# A nanobody against a Cytophagales cytidine deaminase

A glutamate stands on a helix of our target, just where two loops of a nanobody meet. The target is a cytidine deaminase from Cytophagales, and the site runs from that helix to the edge of a neighbouring strand. Every structure and binding effect we discuss is a computed prediction, and none is an experimental result.

Here is the target: MKSLKLEIPLTSYATEAELPLDEQTLVEQARQATYKSYAPYSNFHVGAALLLEDGTIFTAGNQENAAFPSGSCAERSAVFYVGSNYPDKKIKAIAVLARPGTGDVFQAVSPCGNCRQSLLEYEHRQKQPIRLLMLQPKGGIIAMDSIADLLPVKFDADDLFGK

And here is the starting nanobody: QVQLVESGGGLVQAGGSLRLSCAASGRTSDLLYMGWFRQAPGKERDIVAAIFWSSGTTYYADSVKGRFTISRDNAKNTVYLQMNSLKPEDTAVYYCNAQRSGYRWRPDENSWGQGTQVTVSS

Predicted complex (target, then binder):
Amino acid sequence: MKSLKLEIPLTSYATEAELPLDEQTLVEQARQATYKSYAPYSNFHVGAALLLEDGTIFTAGNQENAAFPSGSCAERSAVFYVGSNYPDKKIKAIAVLARPGTGDVFQAVSPCGNCRQSLLEYEHRQKQPIRLLMLQPKGGIIAMDSIADLLPVKFDADDLFGK
Amino acid sequence: QVQLVESGGGLVQAGGSLRLSCAASGRTSDLLYMGWFRQAPGKERDIVAAIFWSSGTTYYADSVKGRFTISRDNAKNTVYLQMNSLKPEDTAVYYCNAQRSGYRWRPDENSWGQGTQVTVSS
Repeated sequence: MKSLKLEIPLTSYATEAELPLDEQTLVEQARQATYKSYAPYSNFHVGAALLLEDGTIFTAGNQENAAFPSGSCAERSAVFYVGSNYPDKKIKAIAVLARPGTGDVFQAVSPCGNCRQSLLEYEHRQKQPIRLLMLQPKGGIIAMDSIADLLPVKFDADDLFGK
Repeated sequence: QVQLVESGGGLVQAGGSLRLSCAASGRTSDLLYMGWFRQAPGKERDIVAAIFWSSGTTYYADSVKGRFTISRDNAKNTVYLQMNSLKPEDTAVYYCNAQRSGYRWRPDENSWGQGTQVTVSS
């Protein structure tokens, strides 16, 4: 028997001011995207912002449905739009955060499993990591260098085609 | 559109202080951030400082950290740049800048003020 270990690197930024300006802008865009959320069933508003290689940012909020499986998370709404309309542009980074309830208090959230898998497809397609920025519960930002780090034993097109 | 009116520039001795102000009007409900850029003769416009409208987070260029402070007055839709310990290298036209949020945001779609000259003599 041999035990194996995987280490997933995370970077903690004490404040958003430690980020480069484009990433500070990205986080603020995700924050504002929570107000474009349609979440009448959960009152849990999620915003996502995608930073492209040319500096363009696209945003989305989650869109709930009375038939819950028919809803769409913020991350998938943003990445499907970008994948369709800008297939030749690489995504550098994504920021995701939440605003629960009716207030202006923002909360840490990570992508759900469905959204992780959806984002991973585009990371694989573009052959370049997508950086992830999330709020920390105590303030500041936690960053991951790649969507694949959220899925340490992942499934992608290489697995499907036996590569 | 956002209209921006700057004031507060002028001539000052090295080591002195100035306070720039910029009042925003028009469509201000969707502001993403406001900030200051500067352009010395023959050079590109460079960011100096910014304040994000929702979070209040501030950004400073390395060349001005510890000397300049950006702030805002919510009631007046106005941002200020307090410039202390001024150096001759700070001589430039200072431009107020604003950007609005949206589905598709591009870094080059800015609203700009007319600019205000800051001259720091030795």

We number each chain sequentially, without an antibody numbering scheme. The glutamate is the target's Glu28. The nanobody's CDR1 and CDR2 loops gather around it, while CDR3 lies along the target's strand from Ile57 to Thr59. Each variant adds mutations to the running best, which for now is the starting nanobody.

## 1. Positions 32 and 59

We begin with alanine in place of Leu32 and phenylalanine in place of Tyr59. This variant is predicted to bind the target far worse, and has no reliable pose. The leucine rests against the target's Glu28 and Gln29, and the tyrosine against its Leu21. We remove most of one side chain and the hydroxyl of the other, and either could matter.

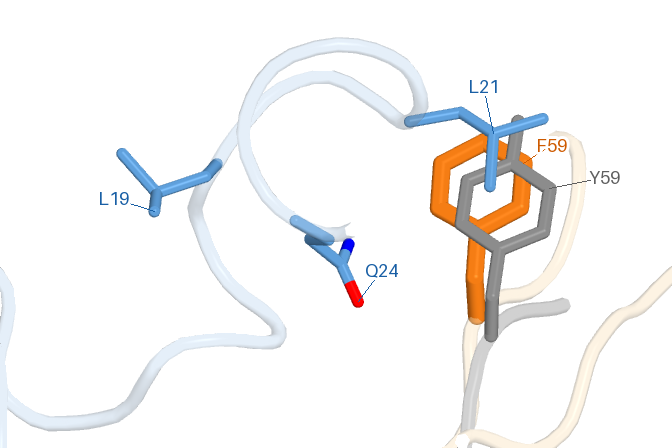
Phenylalanine in place of Tyr59 near the target's Leu19, Leu21 and Gln24, with the old side chain gray, the new one orange and target residues blue. Here and below, any dashes link polar atoms that lie close in one sampled model; only those that persist from model to model count as bonds in the text.

## 2. Positions 33, 52, 53 and 104

Now take leucine in place of both Tyr33 and Phe52, phenylalanine in place of Trp53, and lysine in place of Arg104. Versus the running best, this set is predicted to bind far worse, with no dependable placement. Tyr33 and Trp53 only graze the target, and Arg104 leans on the target's Phe58. The nanobody's Phe52 covers the target's Leu21, Gln24, Thr25 and Glu28, making its ring my main suspect, though four mutations leave that open.

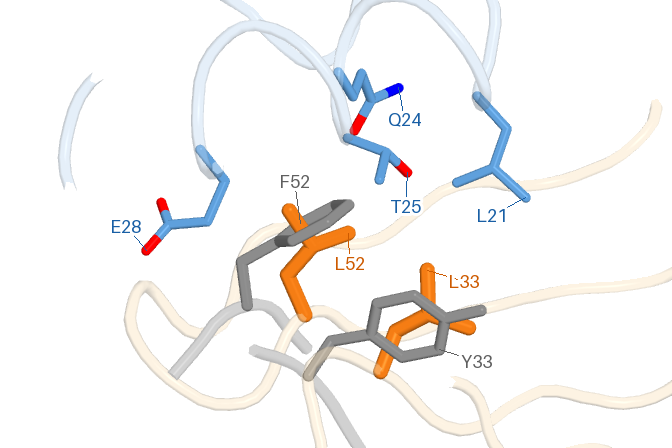
Leucine in place of Phe52 and Tyr33, near the target's Leu21, Gln24, Thr25 and Glu28.

## 3. Positions 52, 54, 55 and 102

Next come aspartate in place of Phe52, glycine in place of Ser54, lysine in place of Ser55 and valine in place of Gly102. Predicted engagement of the target wanes sharply, and the pose becomes uncertain. Both serines originally hydrogen-bond to the target's Glu28, and the backbone of Gly102 to its Thr59. Aspartate trades a broad ring for a negative charge beside Glu28, plausibly part of the cost.

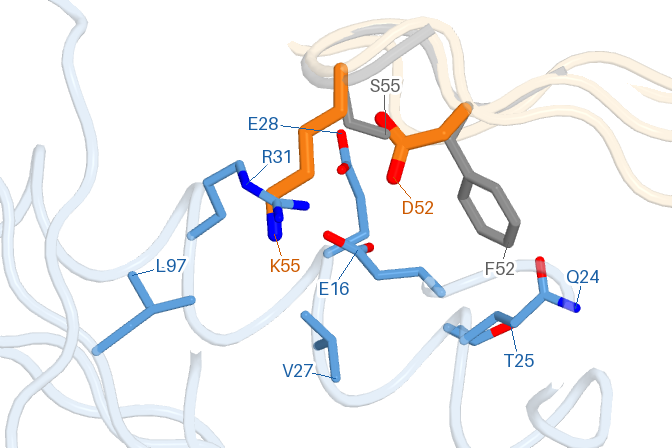
Aspartate in place of Phe52 and lysine in place of Ser55, laid onto the earlier pose near the target's Glu16, Thr25, Glu28 and Arg31.

## 4. Positions 105 and 109

With tyrosine in place of Trp105 and aspartate in place of Glu109, the variant is predicted to bind worse. Tyrosine keeps the tryptophan's backbone pairing with the target's Ile57 and its packing on Ile57 and Thr25, but loses Gln29. Elsewhere, some packing is gained, while backbone hydrogen bonds to the target's Glu28, Gln32 and Thr59 disappear. Position 109 has no lasting contact, so the smaller ring seems the likelier cause.

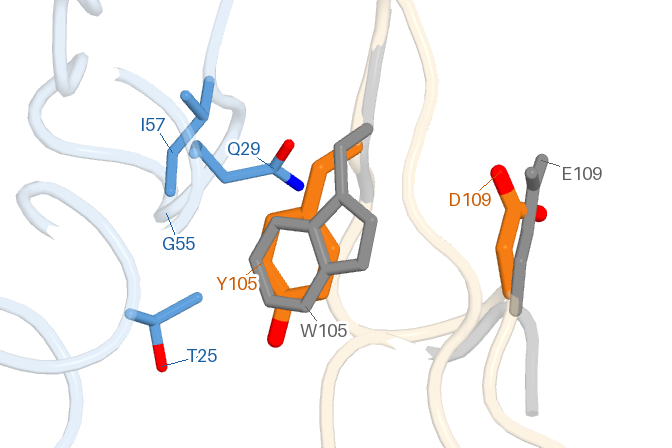
Tyrosine in place of Trp105 and aspartate in place of Glu109, with the target's Thr25, Gln29 and Ile57.

## 5. Position 59

Versus the running best, proline in place of Tyr59 is expected to bind far worse. No convincing pose emerges. The ring that covered the target's Leu21 is gone, and proline also lacks the backbone NH that strands use for pairing. Lost packing, a distorted nanobody, or both could explain this.

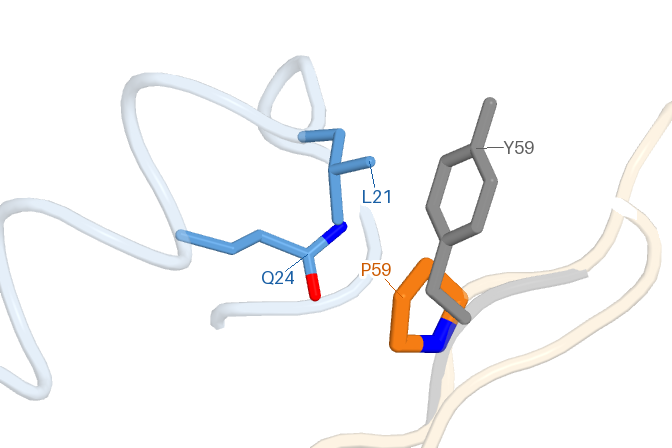
Proline in place of Tyr59, laid onto the earlier pose beside the target's Leu21 and Gln24.

## 6. Position 33

With lysine in place of Tyr33, modelled engagement of the target intensifies. Where tyrosine merely brushes the target's Thr25, lysine forms a hydrogen bond with it. A flexible chain tipped with a donor seems to suit that threonine better than a rigid ring. This becomes the running best.

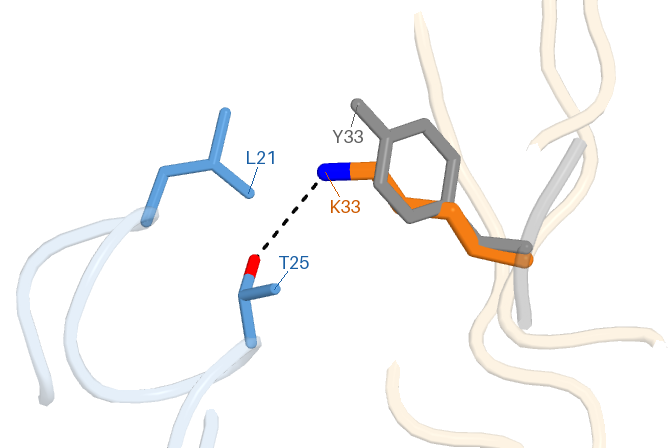
Lysine in place of Tyr33, near the target's Leu21 and Thr25.

## 7. Positions 54, 55, 57 and 103

Here we have histidine in place of Ser54, arginine in place of Ser55, leucine in place of Thr57 and histidine in place of Tyr103. This variant is predicted to bind the target better.

The serines' backbone hydrogen bonds to the target's Glu28 go, but the new arginine forms a salt bridge with its Glu16 and lies against its Arg31, despite their like charges. The nanobody's His54 and Leu57 touch only lightly, and His103 keeps the backbone pairing with the target's Thr59. Its Ile47 gains packing on the target's Leu21, while its Trp105 loses some. The salt bridge is an appealing explanation, but is not isolated here. We carry all four mutations forward.

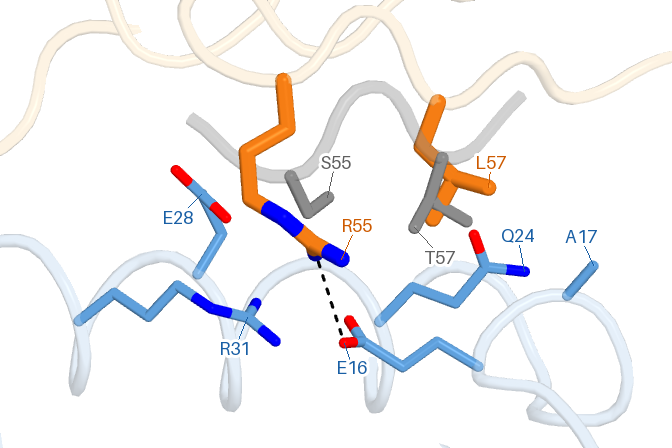
Arginine in place of Ser55 and leucine in place of Thr57, near the target's Glu16, Ala17, Glu28 and Arg31.

## 8. Positions 32 and 105

Consider lysine in place of Leu32 and histidine in place of Trp105. Against the running best, the pair is predicted to bind far worse, and cannot be placed with confidence. Leucine packs on the target's Glu28 and Gln29, and tryptophan on its Ile57. Both give way to more polar side chains, and we cannot divide the cost between them.

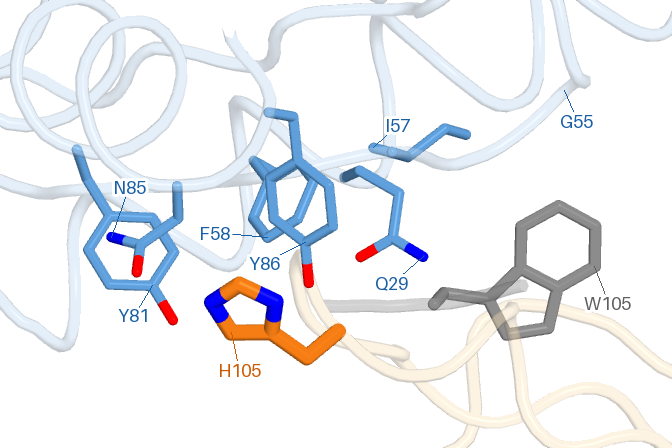
Histidine in place of Trp105, laid onto the earlier pose near the target's Gln29, Ile57, Phe58 and Tyr86.

## 9. Positions 104 and 105

With isoleucine in place of Arg104 and arginine in place of Trp105, predicted engagement grows stronger.

Notice how CDR3 shifts. Isoleucine takes over the tryptophan's packing and backbone pairing with the target's Ile57, and the new arginine only skims the surface around the target's Tyr81 and Tyr86. The nanobody's His103 covers the target's Phe58, as Arg104 did, and its Gly102 switches its hydrogen bond from the target's Thr59 to Gln29. Isoleucine is greasy and favors strands, which may suit this edge. The pair joins the running best.

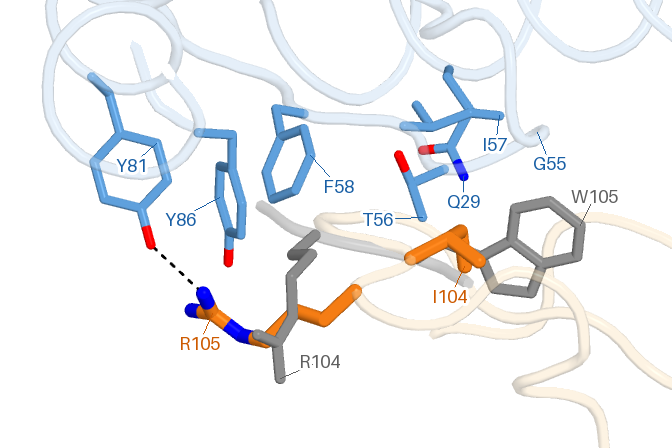
Isoleucine in place of Arg104 and arginine in place of Trp105, near the target's Ile57, Phe58, Tyr81 and Tyr86.

## 10. Position 55

The variant with isoleucine in place of Arg55 is expected to bind far worse. Isoleucine still packs on the target's Arg31, but cannot form the salt bridge with its Glu16. CDR3 also loses some strand contacts. Since this mutation stands alone, we can infer that the arginine is worth more than the nearby like charge costs.

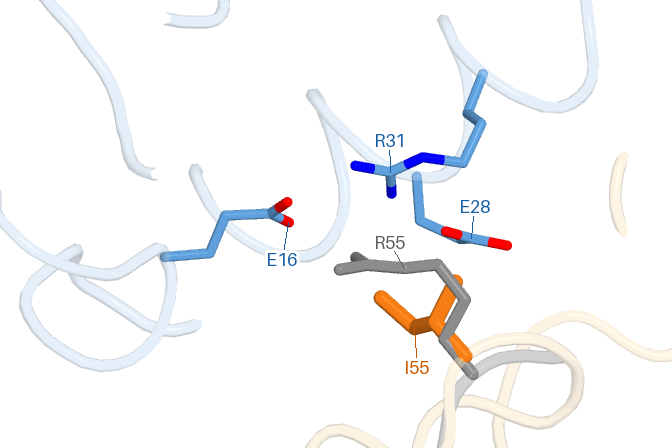
Isoleucine in place of Arg55, near the target's Glu16, Glu28 and Arg31.

## 11. Positions 100 and 109

Versus the running best, tyrosine in place of Arg100 with aspartate in place of Glu109 is predicted to bind about equally well. Position 100 hydrogen-bonds to the target's Gln29 through its backbone, which tyrosine does too. Position 109 stays clear of the target. Neither mutation is kept.

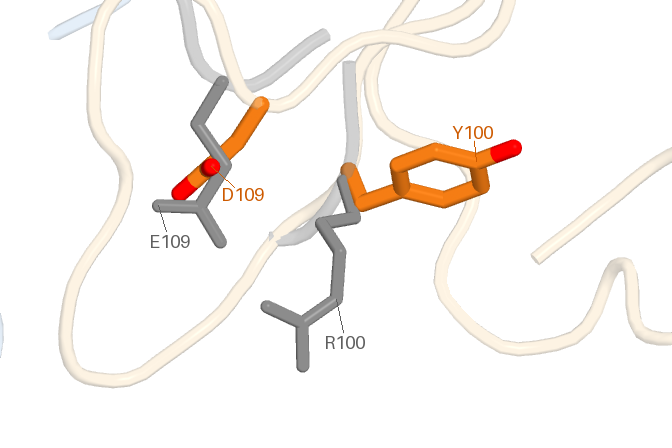
Tyrosine in place of Arg100 and aspartate in place of Glu109, with no target residue close enough to draw.

## 12. Positions 52 and 105

With tyrosine in place of Phe52 and asparagine in place of Arg105, computed engagement drops steeply. Tyrosine gains hydrogen bonds to the target's Thr25 but leaves its Leu21. Asparagine, unlike the loosely held arginine, bonds to the target's Gln29 and Ile57, while the nanobody's Arg100 and Gly102 let go of Gln29. The new hydrogen bonds apparently fail to repay what is displaced, though we cannot single out either mutation.

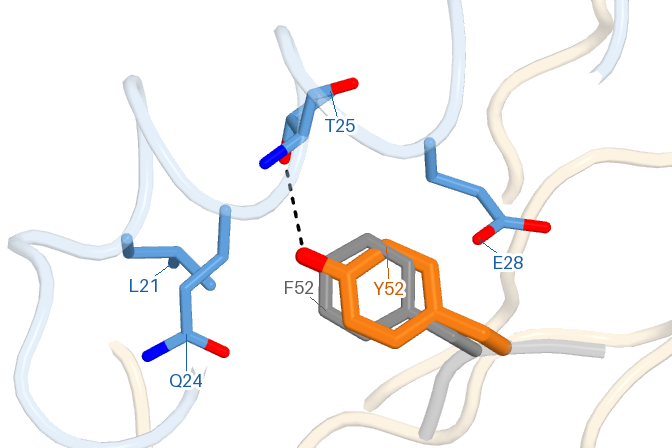
Tyrosine in place of Phe52, near the target's Leu21, Gln24, Thr25 and Glu28.

## 13. Position 100

On its own, tyrosine in place of Arg100 gives a variant that is modelled to bind about equally. The backbone bond to the target's Gln29 survives, suggesting that this side chain matters little. The nanobody's Ile104 slides from the target's Ile57 to Phe58 without evident cost. We keep the arginine.

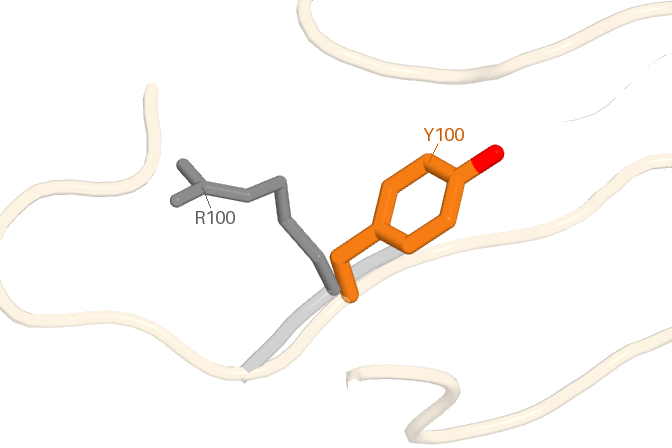
Tyrosine in place of Arg100, with no target residue within drawing range.

## 14. Position 109

Compared with the running best, aspartate in place of Glu109 is expected to bind about as well. Neither acid makes steady contact with the target. CDR3 again rearranges along the strand, which warns us against reading much into any one of its contacts. The glutamate stays.

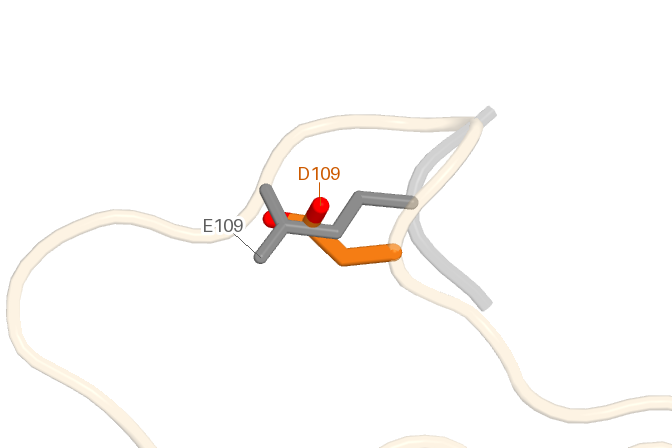
Aspartate in place of Glu109, with no target residue near enough to show.

## 15. Positions 52 and 57

With isoleucine in place of Phe52 and proline in place of Leu57, predicted engagement wanes greatly, leaving no trustworthy pose. Isoleucine lacks the flat face that phenylalanine lays on the target's helix. The leucine only grazes the target's Glu16, Ala17 and Gln24, but proline could bend CDR2, so either mutation may be responsible.

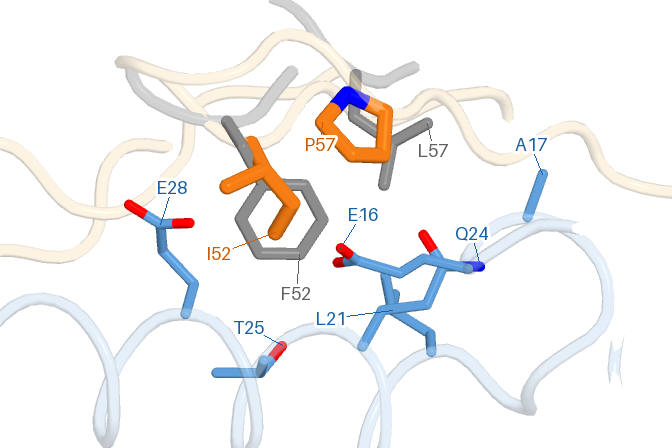
Isoleucine in place of Phe52 and proline in place of Leu57, near the target's Glu16, Leu21, Thr25 and Glu28.

## 16. Positions 32, 102, 103 and 104

Now we have asparagine in place of Leu32, lysine in place of Gly102, tryptophan in place of His103 and tyrosine in place of Ile104. This variant is predicted to bind far worse, and its position is unresolved. The original CDR3 residues meet the target's Gln29 and its strand from Ile57 to Thr59. Three larger side chains may crowd that fit, while asparagine removes the leucine's nonpolar contact with the helix.

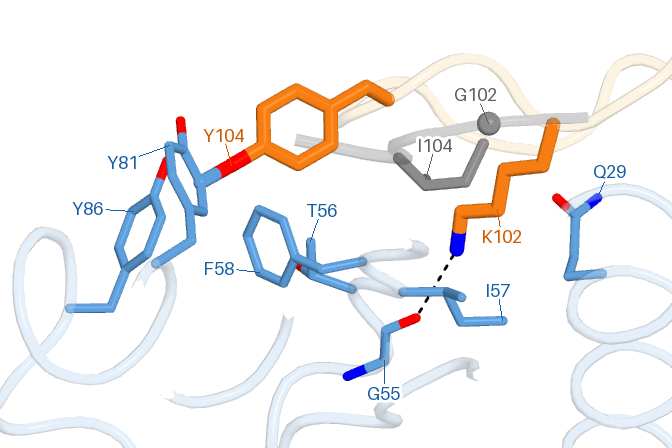
Tyrosine in place of Ile104 and lysine in place of Gly102, near the target's Gln29, Ile57 and Phe58.

## 17. Positions 55 and 101

Versus the running best, threonine in place of Arg55 with phenylalanine in place of Ser101 is modelled to bind far worse. Phenylalanine packs on the target's Gln32, as serine does. Threonine hardly reaches the target's Glu28 and Arg31, and the salt bridge to its Glu16 vanishes, as does the bond from the nanobody's Arg100 to the target's Gln29. This echoes variant 10, although the phenylalanine may contribute.

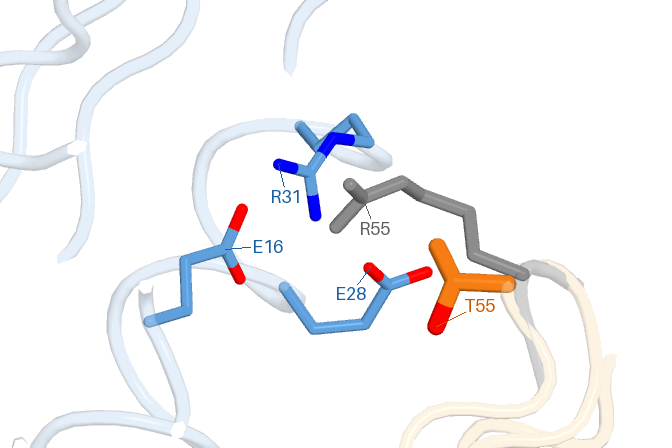
Threonine in place of Arg55, near the target's Glu16, Glu28 and Arg31.

## 18. Positions 32 and 105

With glutamate in place of Leu32 and glutamine in place of Arg105, expected engagement falls sharply. Where leucine packed on the target's Glu28, we now have one negative charge beside another. Glutamine bonds to the target's Gln29 and Ile57, but the nanobody's Arg100 and Gly102 lose Gln29, as in variant 12. Both repulsion and the shifted loop are plausible causes.

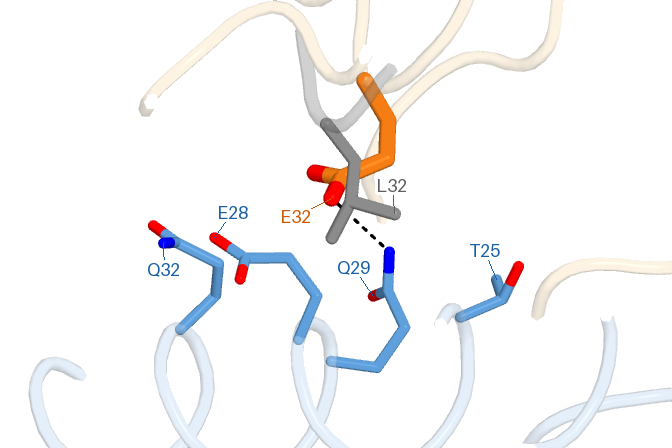
Glutamate in place of Leu32, near the target's Thr25, Glu28, Gln29 and Gln32.

## What this target wants

The overall best is variant 9, which has a confidently modelled interface and is predicted to bind far better than the start. It carries the mutations Lys33, His54, Arg55, Leu57, His103, Ile104 and Arg105.

Here is its sequence: QVQLVESGGGLVQAGGSLRLSCAASGRTSDLLKMGWFRQAPGKERDIVAAIFWHRGLTYYADSVKGRFTISRDNAKNTVYLQMNSLKPEDTAVYYCNAQRSGHIRRPDENSWGQGTQVTVSS

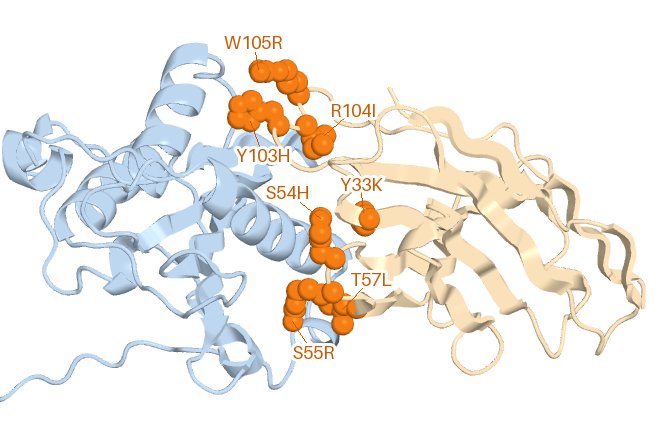
The final complex, with the target pale blue, the nanobody pale orange and side chains that differ from the start as orange spheres.

Along the target's helix, the predictions favor nonpolar cover: the nanobody's Leu32 on Glu28 and Gln29, its Phe52 across Leu21 to Glu28, and its Tyr59 and Ile47 on Leu21. Every variant that replaces Leu32 or Phe52 fares far worse, although always alongside other mutations.

They also favor two long, positive side chains on the nanobody, Lys33 to reach the target's Thr25 and Arg55 to pair with its Glu16. Single mutations support both.

At the target's strand, they favor backbone pairing with packing alongside, supplied by the nanobody's His103 and by its Ile104, which arrives together with Arg105. The nanobody's positions 100 and 109 tolerate the changes tried.

The predictions argue against proline at the nanobody's position 59 and against giving up Arg55. More tentatively, they discourage acids beside the target's Glu28, extra bulk at the nanobody's positions 102 to 104, and new hydrogen bonds that displace existing contacts.